Biochemist: The target is an N-acetyltransferase domain-containing protein from Alkalibacterium, or possibly one domain of it: MYLIPIEQLEHKDIRKMKRLNREAFPKVERIAFDVLAELSKTDQFDFLACKDDERFIGFFLIAKNKADAYLIFFAIAKRYRSKGYGGATFIALQEYYPSKQIVLDLEEMTDEAPNIKQREVKKEFYRRIGFMETGYDLQYANKRFELLCNKEGFNKESFRTLLDEIKDIVNTIKAEKFEPVITGRKVL

The starting minibinder is: GIGGISSKAEVDEIIDNAKEVIKEIKEAIKKGKADKKEMKRILLILALKLLQLAEELEEEGDGEEFEDDLEEVKNLIKEIRSLRRALEVN

Co-folded model of the target and the binder:
């Protein structure tokens, strides 16, 4: 399993990324493929294909600076879902950013037991592949997310700097107002 | 995601705003008074908005109402990319 930026990807795999983007996200939440490709031309974003030999597995959209990488979007092609590829993609992500604090978020579900169980399974998955509780939440647009990271001693200020650098861009590409605030984690 | 745009008035407003921003940036560059980092960021954000609009206009199907708008949006994107490249060369 390895990651390739879109700028280095062959046309056959670009077509697969385009198809996955249309399939994985409902239209109201979907960011246009050309928008993602344009972001990747900057030093602030990486649009990365996940490949296993010649097989196109999925993609990441990552916001980054020197210190941090923040997972914006992740998708696995339908034929490879629930087959163990998820773990391999995140291991490859950590190898791609060996010196960075990698941050991801886990949406807090409001009240439904099936959603709570699915969240617990997803959180345990992230813990098994090296992501740890930070003790902080991210809040925006009336939503709350638990922050996880790949390093002991989460550097909140470093992550806040990345958020400040990208918030205008992310606010442009998201339907909901993106004005994120890092808060102490609320355990309810 | 990026908000859906479907009315002619909303499309025209986005295009008109883009033209004003481009005009202001060109004037700032000509006068040598520009913060190049800030202008590149403004141009990037504008390009992202126009790229999303172009996809929405293409997906509307029979786009006779929007055919001229789509062409104009594509031309504005090309102009923005050219301006951003010019600002990178310093």
């Amino acid at each position: 399993m390895y990651l390739i930026p879109i700028e280095q990807l062959e046309h056959k795999d670009i077509r697969k990324m385009k198809r996955l983007n249309r399939e994985a996200f409902p239209k109201v939440e979907r960011i246009a493929f050309d928008v993602l490709a344009e972001l990747s031309k900057t030093d602030q974003f990486d649009f990365l294909a996940c490949k296993d030999d010649e097989r196109f597995i999925g993609f990441f959209l990552i916001a980054k600076n020197k210190a941090d990488a923040y997972l914006i979007f992740f998708a696995i092609a339908k034929r490879y879902r629930s087959k163990g590829y998820g773990g391999a993609t995140f291991i490859a992500l950590q190898e791609y950013y060996p010196s960075k604090q990698i941050v991801l978020d886990l949406e807090e579900m409001t009240d439904e037991a099936p959603n709570i169980k699915q969240r617990e399974v997803k959180k345990e998955f992230y813990r098994r592949i090296g992501f740890m509780e930070t003790g902080y939440d991210l809040q925006y647009a009336n939503k709350r997310f638990e922050l996880l990271c790949n390093k002991e001693g989460f550097n909140k200020e470093s992550f806040r700097t990345l958020l400040d650098e990208i918030k205008d861009i992310v606010n442009t590409i998201k339907a909901e107002k993106f004005e994120p605030v890092i808060t102490g984690r609320k355990v309810l | 995601g990026i908000g859906g745009i479907s009315s002619k008035a909303e499309v025209d407003e986005i295009i008109d705003n883009a033209k004003e921003v481009i005009k202001e940036i060109k004037e700032a560059i000509k006068k040598g008074k520009a913060d190049k980092k800030e202008m590149k960021r403004i141009l990037l954000i504008l390009a992202l908005k126009l790229l999303q609009l172009a996809e929405e206009l293409e997906e509307e199907g029979d786009g006779e109402e929007f055919e001229d708008d789509l062409e104009e949006v594509k031309n504005l994107i090309k102009e923005i990319r050219s301006l951003r490249r010019a600002l990178e060369v310093n």

Structural biologist: The structures are modeled, so every binding effect is a prediction rather than a measurement.

Biochemist: Predicted gain, loss or no change from G3R/L44A?

Structural biologist: A large loss, with no reliable placement of the binder. Its Leu44, on helix 2, originally rests against target Thr42 and Ile169, while loop residue Gly3 has no steady partner. Alanine may be too short, but either substitution could be responsible.

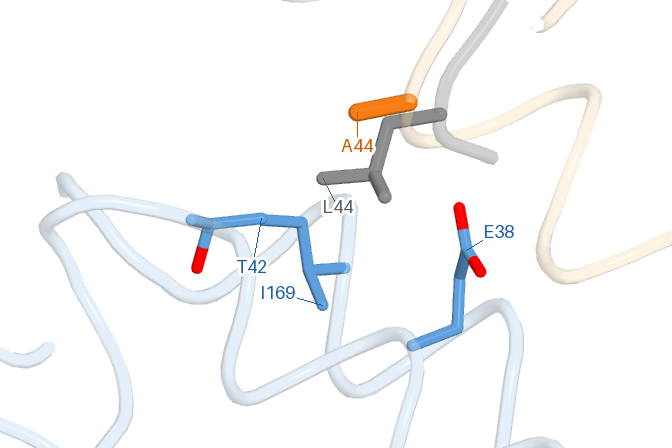
L44A near target Glu38, Thr42 and Ile169, with the old side chain gray, the new one orange and target residues blue. In every panel, a dashed line is a polar contact in that particular model; only those that persist from model to model count as bonds in the text.

Biochemist: Would swapping the template, our best design so far, for L48E improve predicted binding?

Structural biologist: No, a major setback, and the binding position is uncertain. Leu48 on helix 2 nestles against target Val35, Glu38 and Leu39. Glutamate probably buries a charge among nonpolar groups, beside another acid.

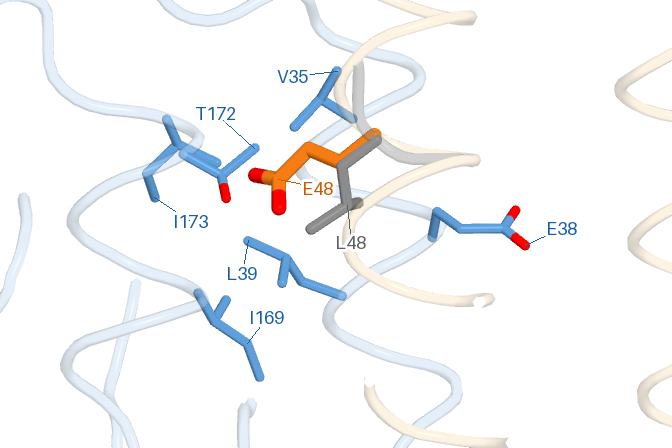
L48E laid onto the earlier pose, with target Val35, Glu38, Leu39 and Ile169.

Biochemist: Where does L44I/E59Q stand relative to the template?

Structural biologist: Behind it in predicted binding. Ile44 keeps target Thr42 but loses Ile169, and Gln59 on helix 2 gives up the salt bridge to target Lys27. Either loss could matter.

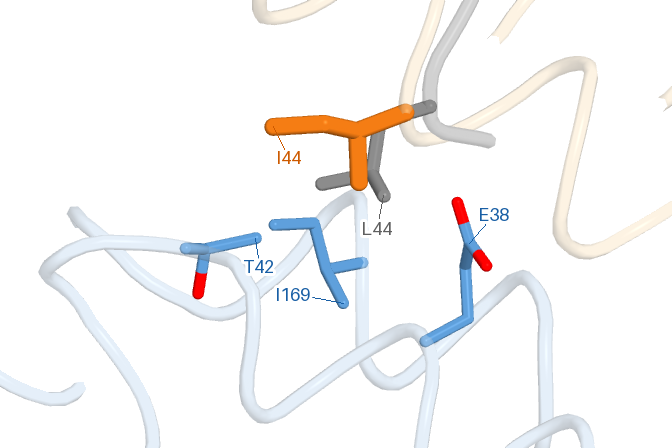
L44I with target Glu38, Thr42 and Ile169.

Biochemist: Gain, loss or no change from A47L?

Structural biologist: A large predicted gain, making this the template. Ala47 on helix 2 has no steady contact, whereas leucine reaches target Glu38, plausibly covering the nonpolar part of its side chain. Binder Gln52 also gains a hydrogen bond to the backbone of target Arg30.

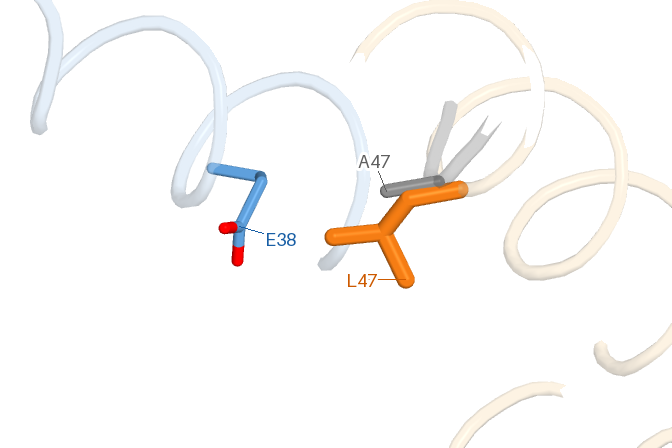
A47L with target Glu38.

Biochemist: Would switching to E55V/R81K improve our hit?

Structural biologist: No, a predicted setback. On helix 2, Val55 still meets target Ala32 but lacks glutamate's hydrogen bond to the Phe33 backbone. On helix 3, Lys81 only grazes target Glu38, where arginine forms a salt bridge. Both polar links may count.

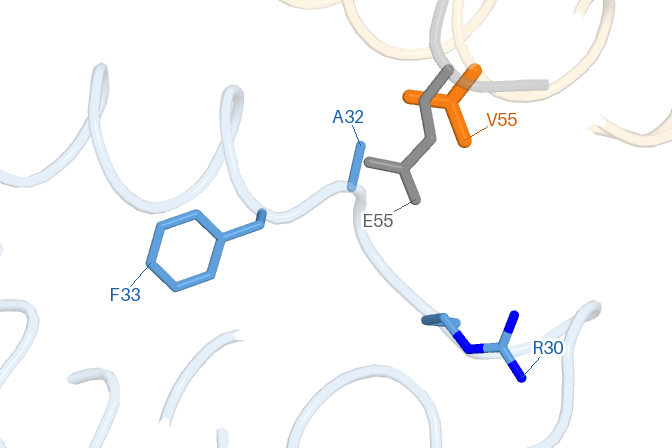
E55V with target Arg30, Ala32 and Phe33.

Biochemist: Where does L44H/E59L stand?

Structural biologist: Behind the template, the prediction says. His44 only brushes target Thr42 and its neighbors, and Leu59 cannot keep this template's salt bridges to target Arg22 and Arg30. Binder Leu48 also loses target Val35. The blame can't be divided.

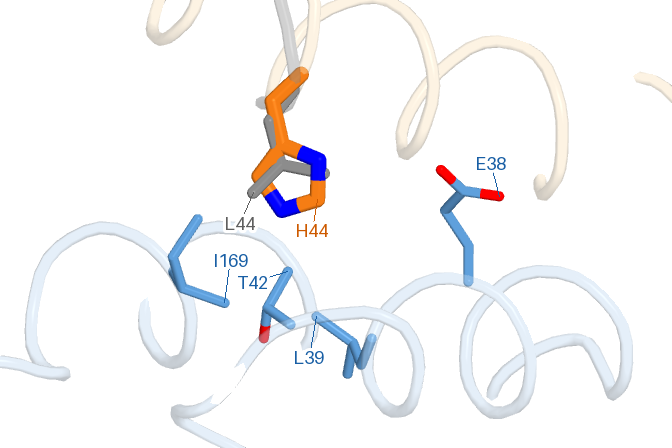
L44H with target Glu38, Leu39, Thr42 and Ile169.

Biochemist: Gain, loss or no change from G1N?

Structural biologist: Essentially no predicted change, so the template stays. Gly1, in the binder's opening loop, merely skims target Ala175, and asparagine finds no steady partner. That end seems to contribute little.

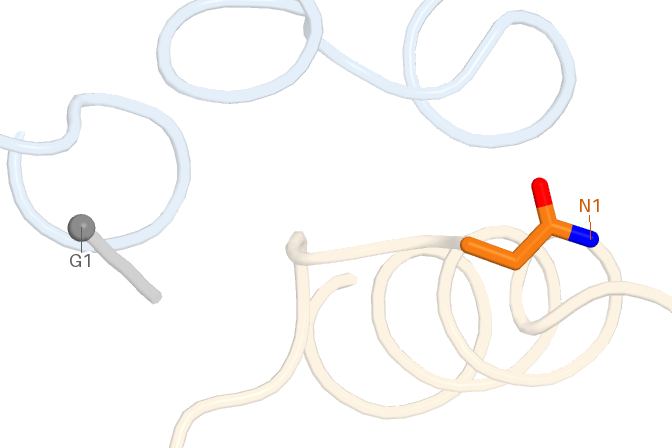
G1N, with the old binder laid onto the new pose and no target residue close enough to draw.

Biochemist: Would R41N/L51A be an improvement?

Structural biologist: No, a severe predicted setback, without a trustworthy docking position. Both sit on helix 2. Arg41 forms a salt bridge with target Asp168, hydrogen-bonds to Gln44 and the Glu165 backbone, and leans on Ile169. Leu51 covers target Asp34, Val35 and Glu38. Both replacements are shorter and probably lose that reach.

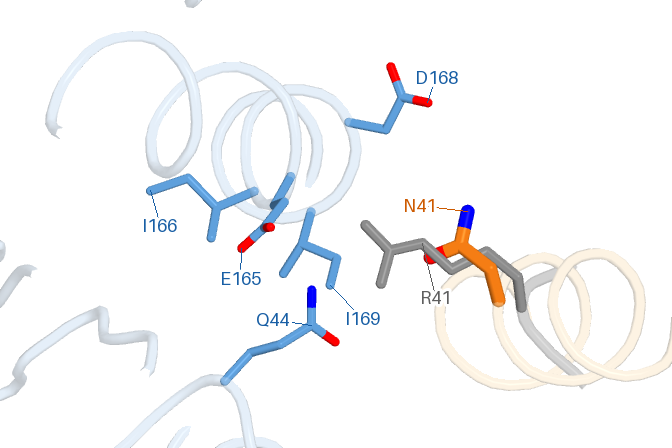
R41N with target Gln44, Glu165, Asp168 and Ile169.

Biochemist: Where does L51V stand?

Structural biologist: Far behind in predicted binding. Valine keeps target Asp34 and Val35 but misses Glu38. Binder Arg84 loses its salt bridge to Glu38 too, and binder Gln52 and Glu59 let go of target Arg30. Leucine's length appears to help seat the whole helix.

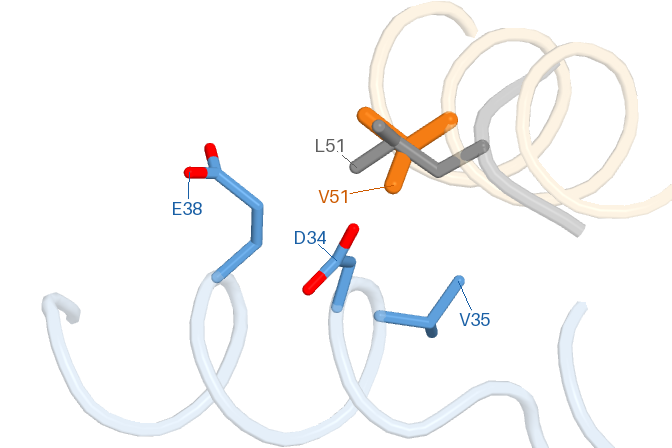
L51V with target Asp34, Val35 and Glu38.

Biochemist: Gain, loss or no change from I45R/R81I?

Structural biologist: A large predicted loss. On helix 2, Arg45 keeps isoleucine's contact with target Asp168 and adds a salt bridge. Ile81, though, abandons the bridge to target Glu38, also removing a like charge near target Lys41. The Glu38 bridge may matter most, but neither substitution is isolated.

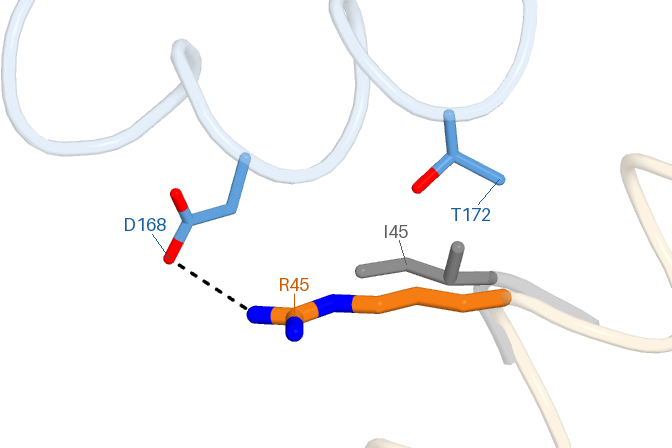
I45R with target Asp168 and Thr172.

Biochemist: Would trading the template for L44V/L47F help?

Structural biologist: No, a large predicted setback. Phe47 touches target Glu38 as leucine does, but Val44 loses target Thr42, and binder Arg81 loses its Glu38 salt bridge. Valine may be too short, the ring too bulky, or both.

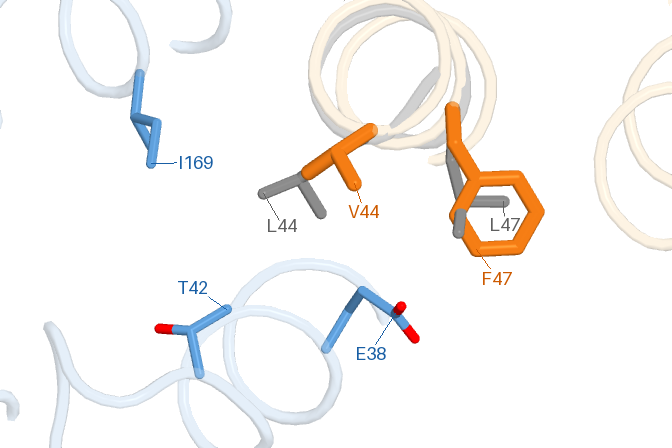
L44V/L47F with target Glu38, Thr42 and Ile169.

Biochemist: Where does Q52L stand?

Structural biologist: Behind, as modeled. Gln52 on helix 2 hydrogen-bonds to the backbone of target Arg30 and Ala32. Leucine cannot, and settles against target Val35, which binder Leu48 loses. That target loop seems to need a polar partner.

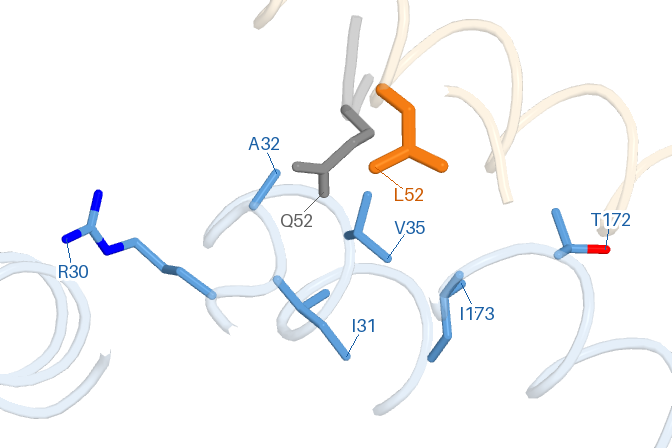
Q52L with target Arg30, Ile31, Ala32 and Val35.

Biochemist: Gain, loss or no change from E55Q/E56W?

Structural biologist: A predicted gain, and both substitutions join the template. The contacts don't explain it. Gln55 stays against target Ala32 but loses the Phe33 hydrogen bond, and binder Glu59 loses its salt bridges. Position 56 on helix 2 has no steady contact before or after. Shedding negative charge near target Asp34 might help, but neither substitution can claim the credit.

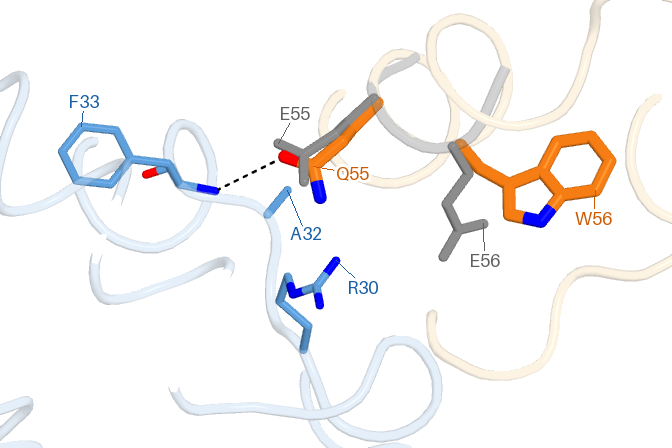
E55Q/E56W with target Arg30, Ala32 and Phe33.

Biochemist: Would moving to L44T improve our hit?

Structural biologist: No, a major predicted setback. Threonine loses leucine's contact with target Thr42, and binder Arg41 parts from target Gln44, Glu165 and Ile169. This lone substitution suggests that leucine's size and shape also help position the arginine.

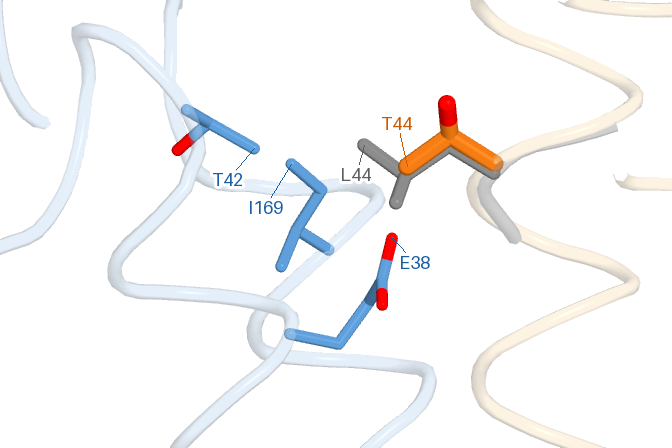
L44T with target Glu38, Thr42 and Ile169.

Biochemist: Where does I2E stand?

Structural biologist: About level in the prediction, so the template stays. Ile2 in the opening loop has no steady contact, and glutamate only grazes target Ala175. The charge is probably tolerated because it stays in water.

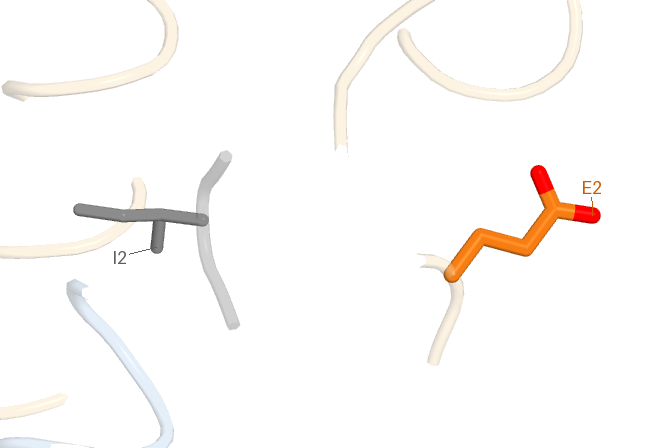
I2E, with the old binder laid onto the new pose and no target residue near enough to show.

Biochemist: Gain, loss or no change from G1N/L44F?

Structural biologist: A predicted loss. Position 1 touches the target only faintly either way. Phe44 adds target Glu38 and Leu39 to its Thr42 contact, but binder Arg41 loses its hydrogen bonds and Asp168 salt bridge. Since G1N is neutral on an earlier template, the ring is the likelier cause.

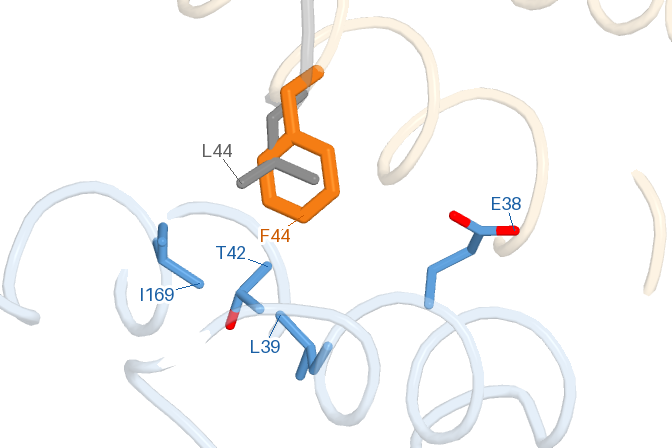
L44F with target Glu38, Leu39, Thr42 and Ile169.

Biochemist: Would adopting I5V/L44F be an improvement?

Structural biologist: No, a predicted setback. Loop position 5 has no steady contact with either side chain. Phe44 spreads over target Glu38, Leu39, Thr42 and Ile169, while binder Arg41 again loses its hydrogen bonds. The ring's broader contact apparently comes at the arginine's expense.

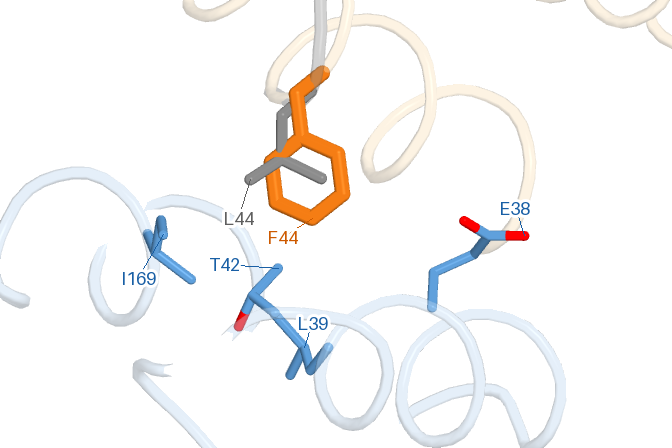
L44F in the I5V/L44F mutant, with target Glu38, Leu39, Thr42 and Ile169.

Biochemist: Where does K49R/E59I stand?

Structural biologist: Behind in predicted binding. Lys49 on helix 2 lies against target Thr172, which arginine only skims. Ile59 meets target Lys27 more closely than glutamate does here, but offers it no opposite charge. Either substitution could be at fault.

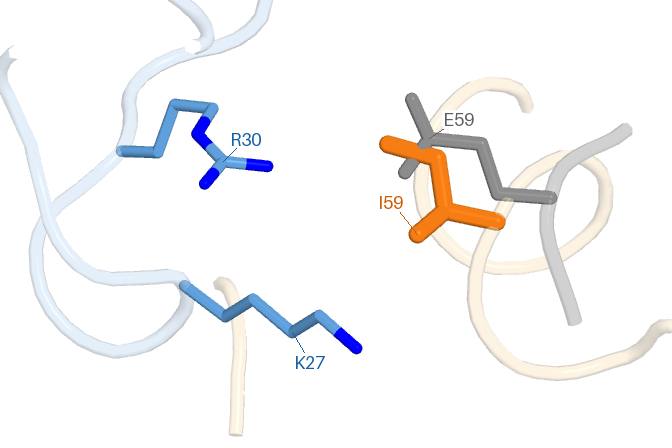
E59I with target Lys27 and Arg30.

Biochemist: Which design is best overall, and what does this target want?

Structural biologist: The best carries A47L/E55Q/E56W and is predicted to bind far better than the start: GIGGISSKAEVDEIIDNAKEVIKEIKEAIKKGKADKKEMKRILLILLLKLLQLAQWLEEEGDGEEFEDDLEEVKNLIKEIRSLRRALEVN

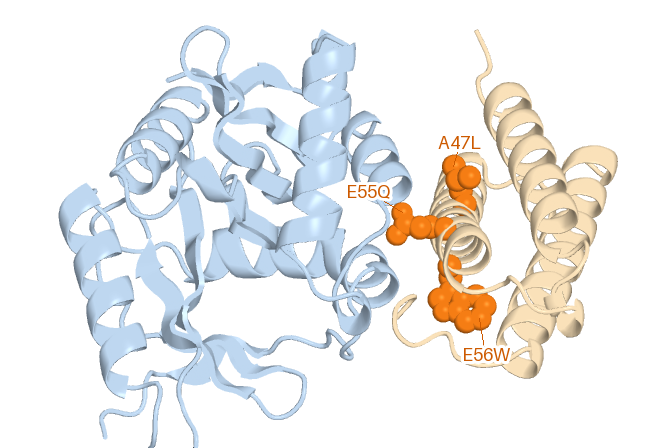
The final complex, with the target pale blue, the binder pale orange and side chains differing from the start as orange spheres.

The predictions favor leucines at binder positions 44, 47, 48 and 51, covering the target helix from Asp34 to Thr42. Around them, they favor binder Arg41 reaching target Asp168, Gln44 and Glu165, binder Gln52 bonding to the Arg30 and Ala32 backbone, and binder Arg81 and Arg84 pairing with target Glu38. Binder Ile45, Lys49 and Glu60 add contacts with target Asp168, Thr172 and Lys27, respectively. Gln55 and Trp56 are favored together, while positions 1 and 2 look tolerant.

They argue against an acid at binder position 48, a shorter side chain at 51 and a nonpolar one at 52. Every mutant replacing Leu44 also fares worse, though most carry another substitution.